Target, an Ig-like domain-containing protein from Mycobacterium: MHVAALFVAGSATLAGSAINATQIPTTSYDVDQIPMWLTVPVVLVVHAPSGGDYDPQIFVVCKDPGGERRGALRSSWDWPDEDGKPSKYRCFTYDLSFAIESEGEYTIGAYYDAEATDQVATPIPLAIRLAGPRLPGNNGLGTGSI

Starting minibinder: MLREIFKGGFPPLGEIEDVKYGDQVIKLKVYYEDDELVADLKFPSGLKTIFYFPKDISEEEFIKQVEKAIKQQV

Modelled complex:
């Protein structure tokens, strides 16, 4: 199984079997306090050759700058081959929640295992920065930056 | 909608076989594991999504996250 896309987005929705997303990639978030709990939209697109990967599983894991797991989710699905096609695709949008205990470079990765040791692809960075208080109306769409 | 399921208190530990949302019936299982509150969702499509929340997550935030995940699949 291969990853075609892994991003943090400003927003992401499923449109049938595809994704509509804004502000890809979102590479940083400003937070107004630490500790806090942050939720970010994550886009994941996977593909595989036909003839395998019928019941796949992925863990999406956020790690802090020290490598500690701060949030995770797990997806598994039935993935039949498509008639006459050499490859198959699956799209996901997730709202991934994780704890912010420090500023720095967090990572979001796709892994085969719960311990997040066997990566499906290279994890992506997300910079977390402590900033001043945010005005009312600054939501998750307004807190991320490219 | 999920608030009505939580009438027995928060967190709603156990297995709920018939969470209805639109035309879908979702199975929800909620339990503690390794100092995390786990929400296991099974969709009719065969998609299974498991969230690992902090054990001290608020009821409001838990509902928000789980309902949003369900809405994305409807």

All structures and binding effects described here were computed, not measured.

## Variant 1

Per the model, L47->S with K68->Q probably lowered affinity sharply, and the starting design remained the parent. On binder helix 2, glutamine gave up K68's packing and salt bridge with target D95, a plausible cause. On strand 4, neither leucine nor serine at 47 made more than glancing contact.

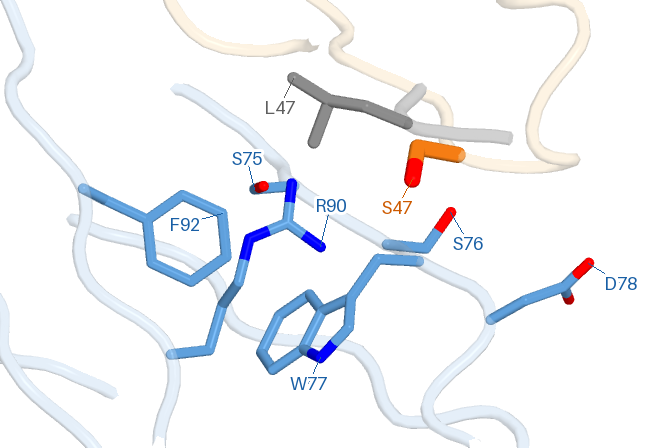
L47->S beside target S76, W77, R90 and F92, with the old side chain gray, the new one orange and target residues blue. Here and below, any dashes link polar atoms that lie close in one sampled model; the discussion ignores those that don't recur across predictions.

## Variant 2

After E36->Q and Q72->R, predicted binding moved downward from the parent, and neither swap was kept. Binder R72 gained hydrogen bonds to target A12 and T93 and a salt bridge to D95. Neutralizing binder E36, however, removed its salt bridge with target R69, which may have outweighed those gains.

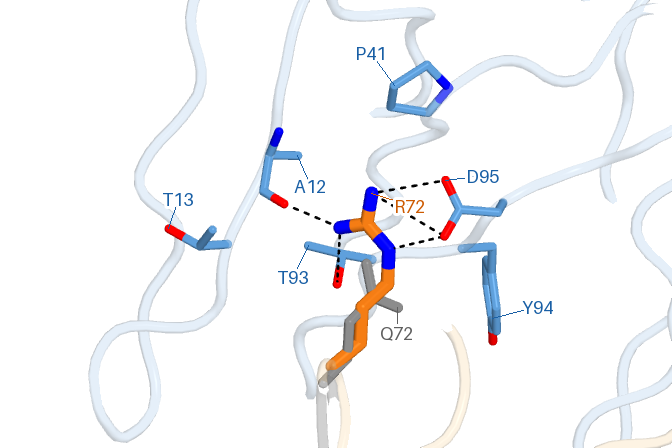
Q72->R with target A12, T93, Y94 and D95.

## Variant 3

Carrying I50->F and Q65->D, the binder was predicted to attach more firmly and became the parent. Its F50 retained the backbone hydrogen bond and packing with target R74, while its Y52 gained a hydrogen bond to that arginine. Binder D65 still bonded to target S97 but exchanged T39 for W37, whose indole NH suits a carboxylate. Either swap could have supplied the gain.

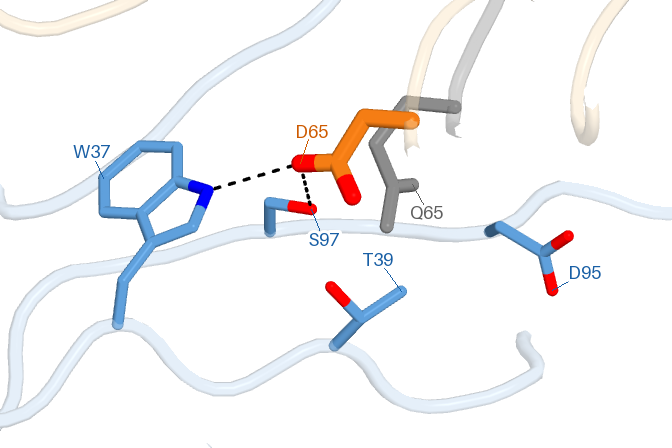
Q65->D with target W37, T39 and S97.

## Variant 4

Together, F50->D, F53->I, K68->N and Q72->Y greatly lowered modelled affinity and were discarded. The parent's residues had packed against target R74, W37, D95 and T93/Y94, respectively. The variant could not be placed reliably on the target, so no new contacts were available to explain the loss.

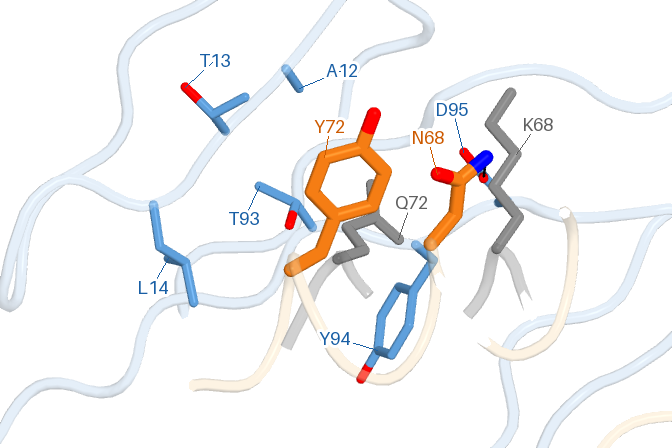
Q72->Y and K68->N with target T93, Y94 and D95.

## Variant 5

After S45->D, L47->K, K48->L and T49->N, computed binding fell far below that of the parent, which was retained. Binder D45 formed a salt bridge with target R90, but K47 brought a positive charge near the same arginine, possibly repelling it. Binder positions 48 and 49 kept their hydrogen bonds, whereas Y52 lost its bond to target R74.

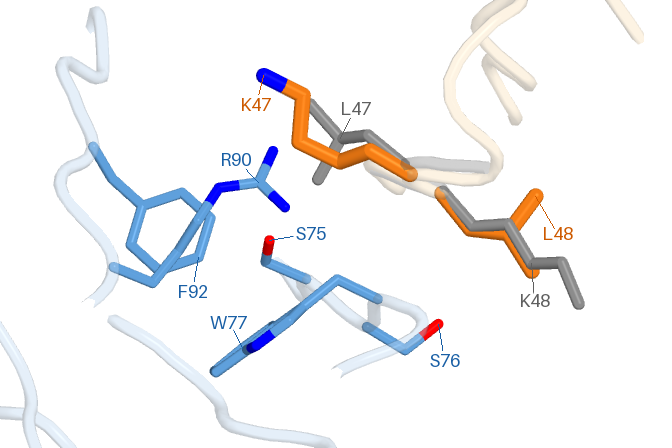
L47->K and K48->L with target S76, R90 and F92.

## Variant 6

With K48->R and K68->R, the binder was expected to hold more tightly, and both swaps were carried forward. Binder position 48 kept its backbone bond to target S76. Binder R68 preserved the salt bridge with target D95 and added packing and a hydrogen bond at T39. Its broader guanidinium group may have helped, although the swaps were not tested separately.

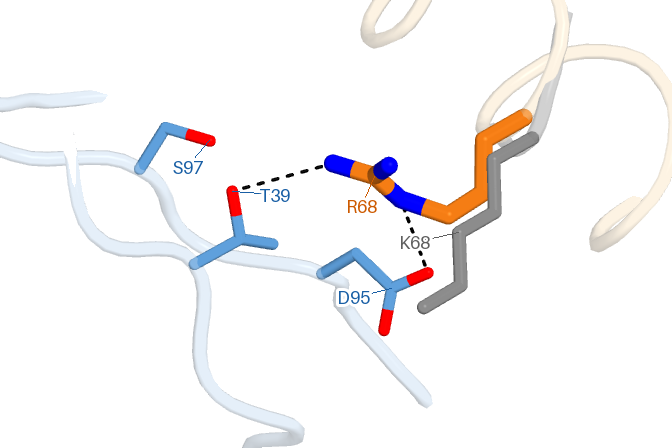
K68->R with target T39, D95 and S97.

## Variant 7

Per the model, F50->I with R68->Y probably reduced affinity, leaving the parent in place. Binder Y68 hydrogen-bonded to target A12 and T93 but could not replace the salt bridge to D95. Binder D65 also lost its bond to target W37 and lay near the like-charged D95. Since I50 kept the same contacts, poorer charge pairing seemed the likelier cause.

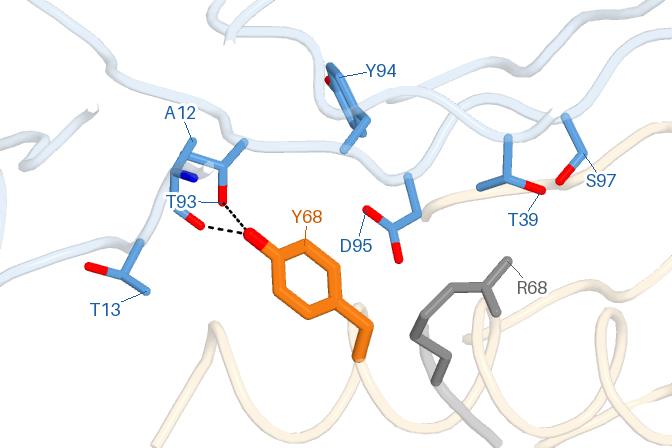
R68->Y with target A12, T39, T93 and D95.

## Variant 8

Following T49->S and F51->K, predicted binding declined, and the pair was dropped. Binder S49 lost threonine's hydrogen bond to target S75. Binder K51 reached the backbone of target D95 but no longer packed against L73, suggesting that a polar contact was a poor substitute for hydrophobic packing here.

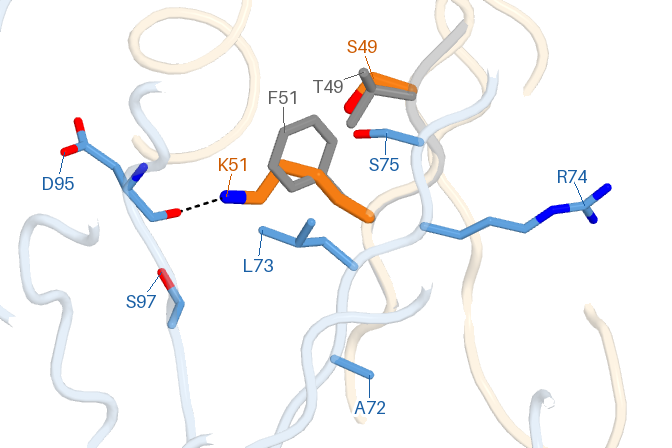
F51->K and T49->S with target L73, S75 and D95.

## Variant 9

Bearing F10->Y, Q24->N, F51->Y and Q72->K, the binder attached more firmly in the model and became the parent. Its K72 gained a salt bridge to target D95 and a hydrogen bond to the A12 backbone. Binder Y51 preserved aromatic packing against target L73, and binder L47 settled onto target F92. Positions 10 and 24 made no lasting contact. The added positive charge plausibly helped, but its effect was not isolated.

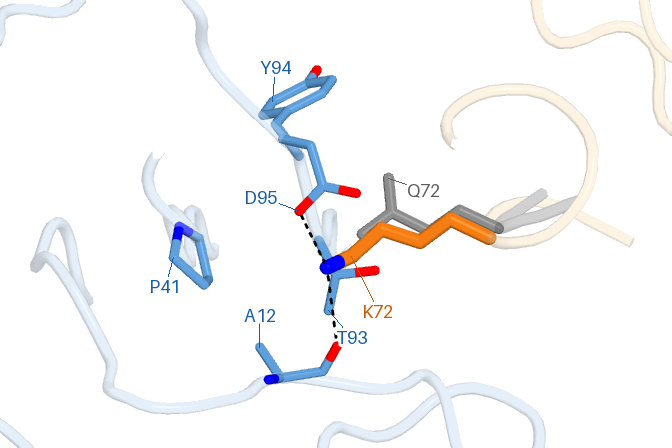
Q72->K with target A12, T93, Y94 and D95.

## Variant 10

The swaps E36->D, L47->K, T49->N and R68->K lowered predicted affinity and were not adopted. Each new residue kept its predecessor's interactions, with target R69, F92, S75 and D95, respectively. Apart from binder Y52 losing its hydrogen bond to target R74, the contacts offered little explanation.

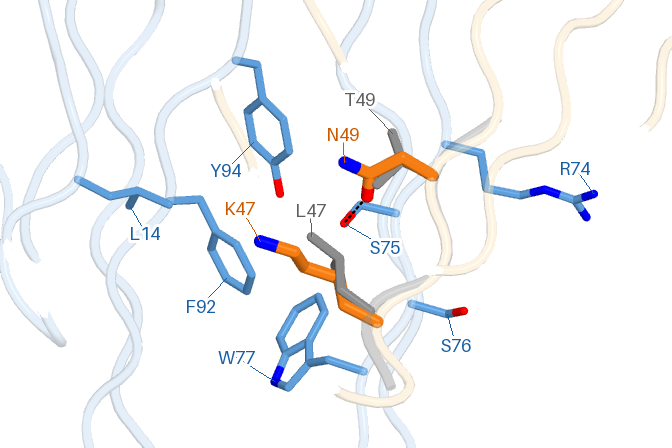
L47->K and T49->N with target S75 and F92.

## Variant 11

After T49->L, F50->I, E61->K and K64->E, modelled binding moved neither clearly up nor down, so the parent stayed. Binder L49 traded a hydrogen bond for packing against target S75 and Y94. This perhaps offset the looser contact of binder K61 with target W37 and the lost bond from binder Y52 to target R74. Binder I50 kept its contacts, and position 64 remained unengaged.

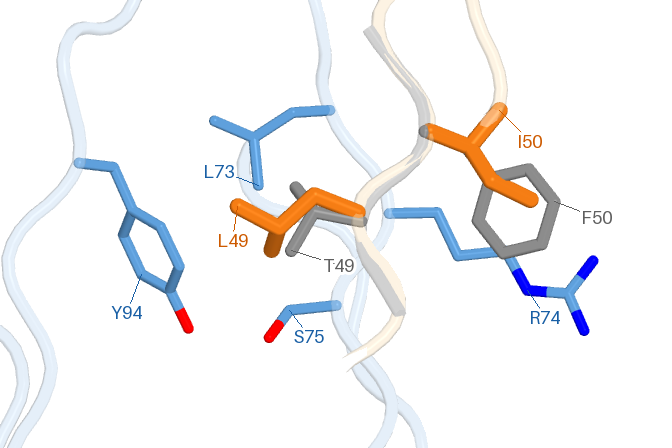
F50->I and T49->L with target R74, S75 and Y94.

## Variant 12

Carrying F50->H and D65->N, the binder was predicted to attach less firmly and was set aside. Its H50 still engaged target R74, but N65 lost the hydrogen bond to target W37, possibly because an amide is a weaker acceptor than a carboxylate. Binder I57 also left W37, and binder T49 and Y52 lost bonds to target S75 and R74.

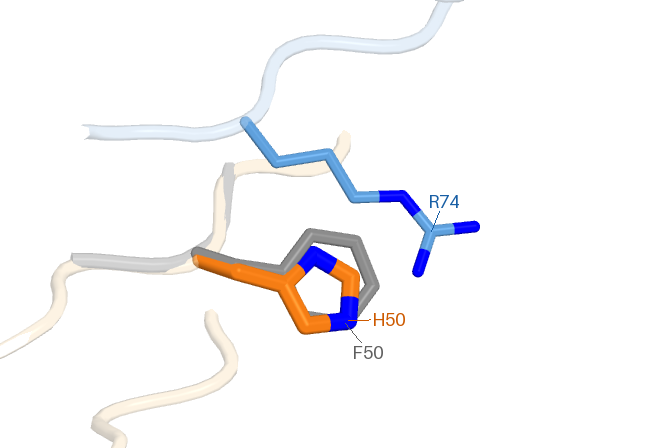
F50->H with target R74.

## Variant 13

Per the model, L47->Y, F50->D, K64->H and R68->H probably cut affinity steeply, and none was kept. Binder Y47 hydrogen-bonded to target S75, and binder D50 formed a salt bridge with target R74. These gains apparently counted for less than the costs: binder H68 lacked the salt bridge to target D95, binder R48 lay near the like-charged R74, and binder Y52 lost its bond there.

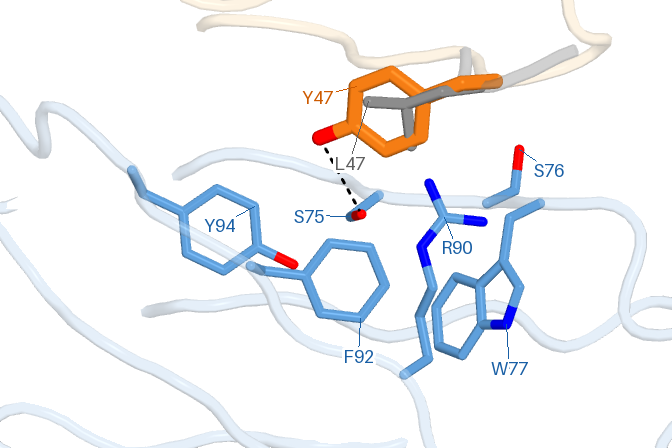
L47->Y with target S75, R90 and F92.

## Variant 14

After E33->Q and E36->Q, computed binding moved downward, and the parent was unchanged. Binder E33 had only grazed target R74, whereas neutralizing E36 again removed the salt bridge to target R69. Together with variant 2, this suggested that the bridge mattered, although binder Y52 also exchanged its hydrogen bond to R74 for packing.

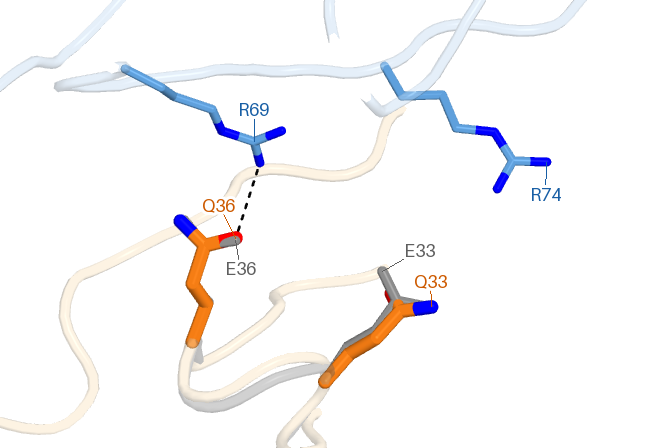
E36->Q and E33->Q with target R69 and R74.

## Variant 15

With Y31->E, K64->S, D65->L and K72->V, the binder was expected to grip more weakly and was not carried forward. Its positions 31 and 64 had little or no contact to lose. Binder L65 could not hydrogen-bond to target W37 or S97, and V72 forfeited lysine's bonds to target A12 and D95. This polar patch appeared ill suited to aliphatic side chains.

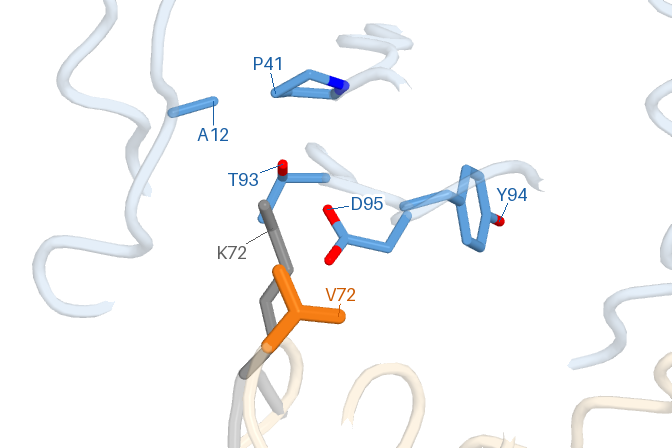
K72->V with target A12, T93, Y94 and D95.

## Variant 16

Combining E36->L, Y52->F, E61->D and R68->E greatly reduced predicted affinity, so the parent stood. Binder E68 replaced a salt bridge with likely repulsion from target D95, and binder L36 lost the bridge to target R69. Lacking a hydroxyl, binder F52 packed against target R74 without hydrogen-bonding to it. Binder D61 stayed against target W37.

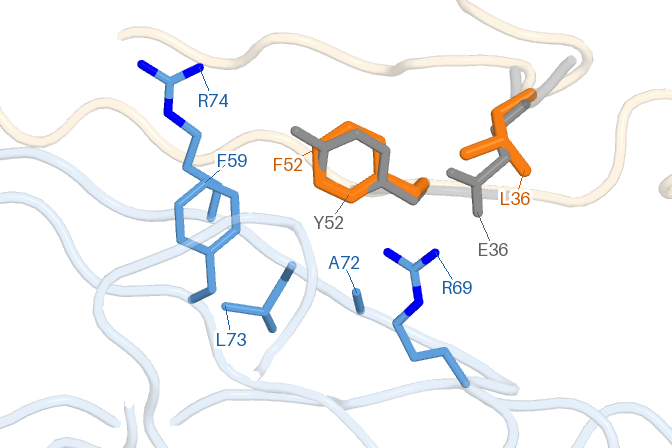
Y52->F and E36->L with target R69, A72, L73 and R74.

## Variant 17

After R68->W and K72->I, modelled binding dropped far below the parent's, and both swaps were rejected. Binder W68 hydrogen-bonded to target D95 and I72 rested against target Y94, but neither could supply a salt bridge. Binder L47 also lost its packing with target F92. Bulk seemingly could not replace positive charge beside D95.

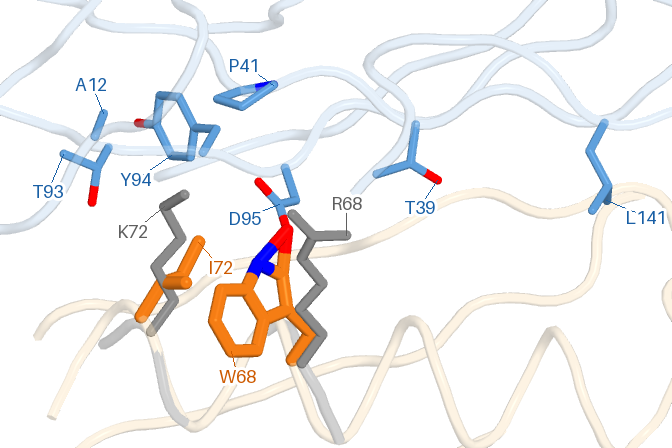
K72->I and R68->W with target T93, Y94 and D95.

## Final design and target preferences

Variant 9 was the best design overall, with far stronger predicted binding than the start and a confidently modelled interface. It carried F10->Y, Q24->N, K48->R, I50->F, F51->Y, Q65->D, K68->R and Q72->K.

Final sequence: MLREIFKGGYPPLGEIEDVKYGDNVIKLKVYYEDDELVADLKFPSGLRTFYYFPKDISEEEFIKDVERAIKKQV

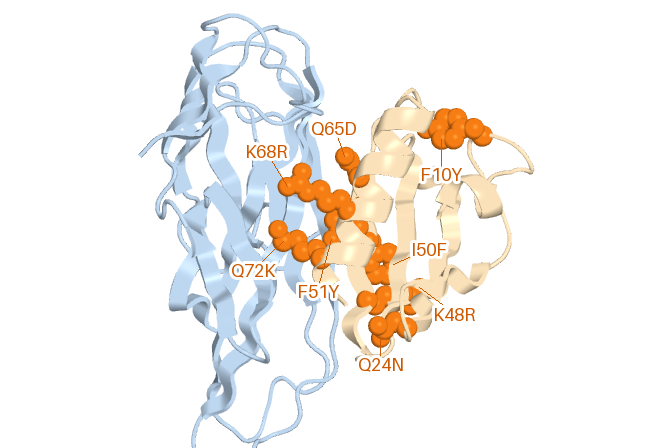
The final complex, with the target pale blue, the binder pale orange and side chains that differ from the start as orange spheres.

The predictions favored a binder strand whose backbone at 48, 50 and 52 paired with target S76, R74 and A72. Its preferred side chains were aromatic at 50 to 52, against target A72 to R74, and leucine at 47, against target F92. Isoleucine at 50 and leucine in place of T49 were tolerated in one combination. Beyond the strand, they favored arginine at 68 and lysine at 72 around target D95, aspartate at 65 for target W37 and S97, and glutamate at 36 for target R69. Binder F53, P54, I57 and E61 supplied packing around target W37.

Because swaps always came in groups, these preferences remained inferences. On that basis, the predictions argued against aspartate at 50, lysine at 47 or 51, neutralizing 36 or 65, and especially removing or reversing the positive charge facing target D95.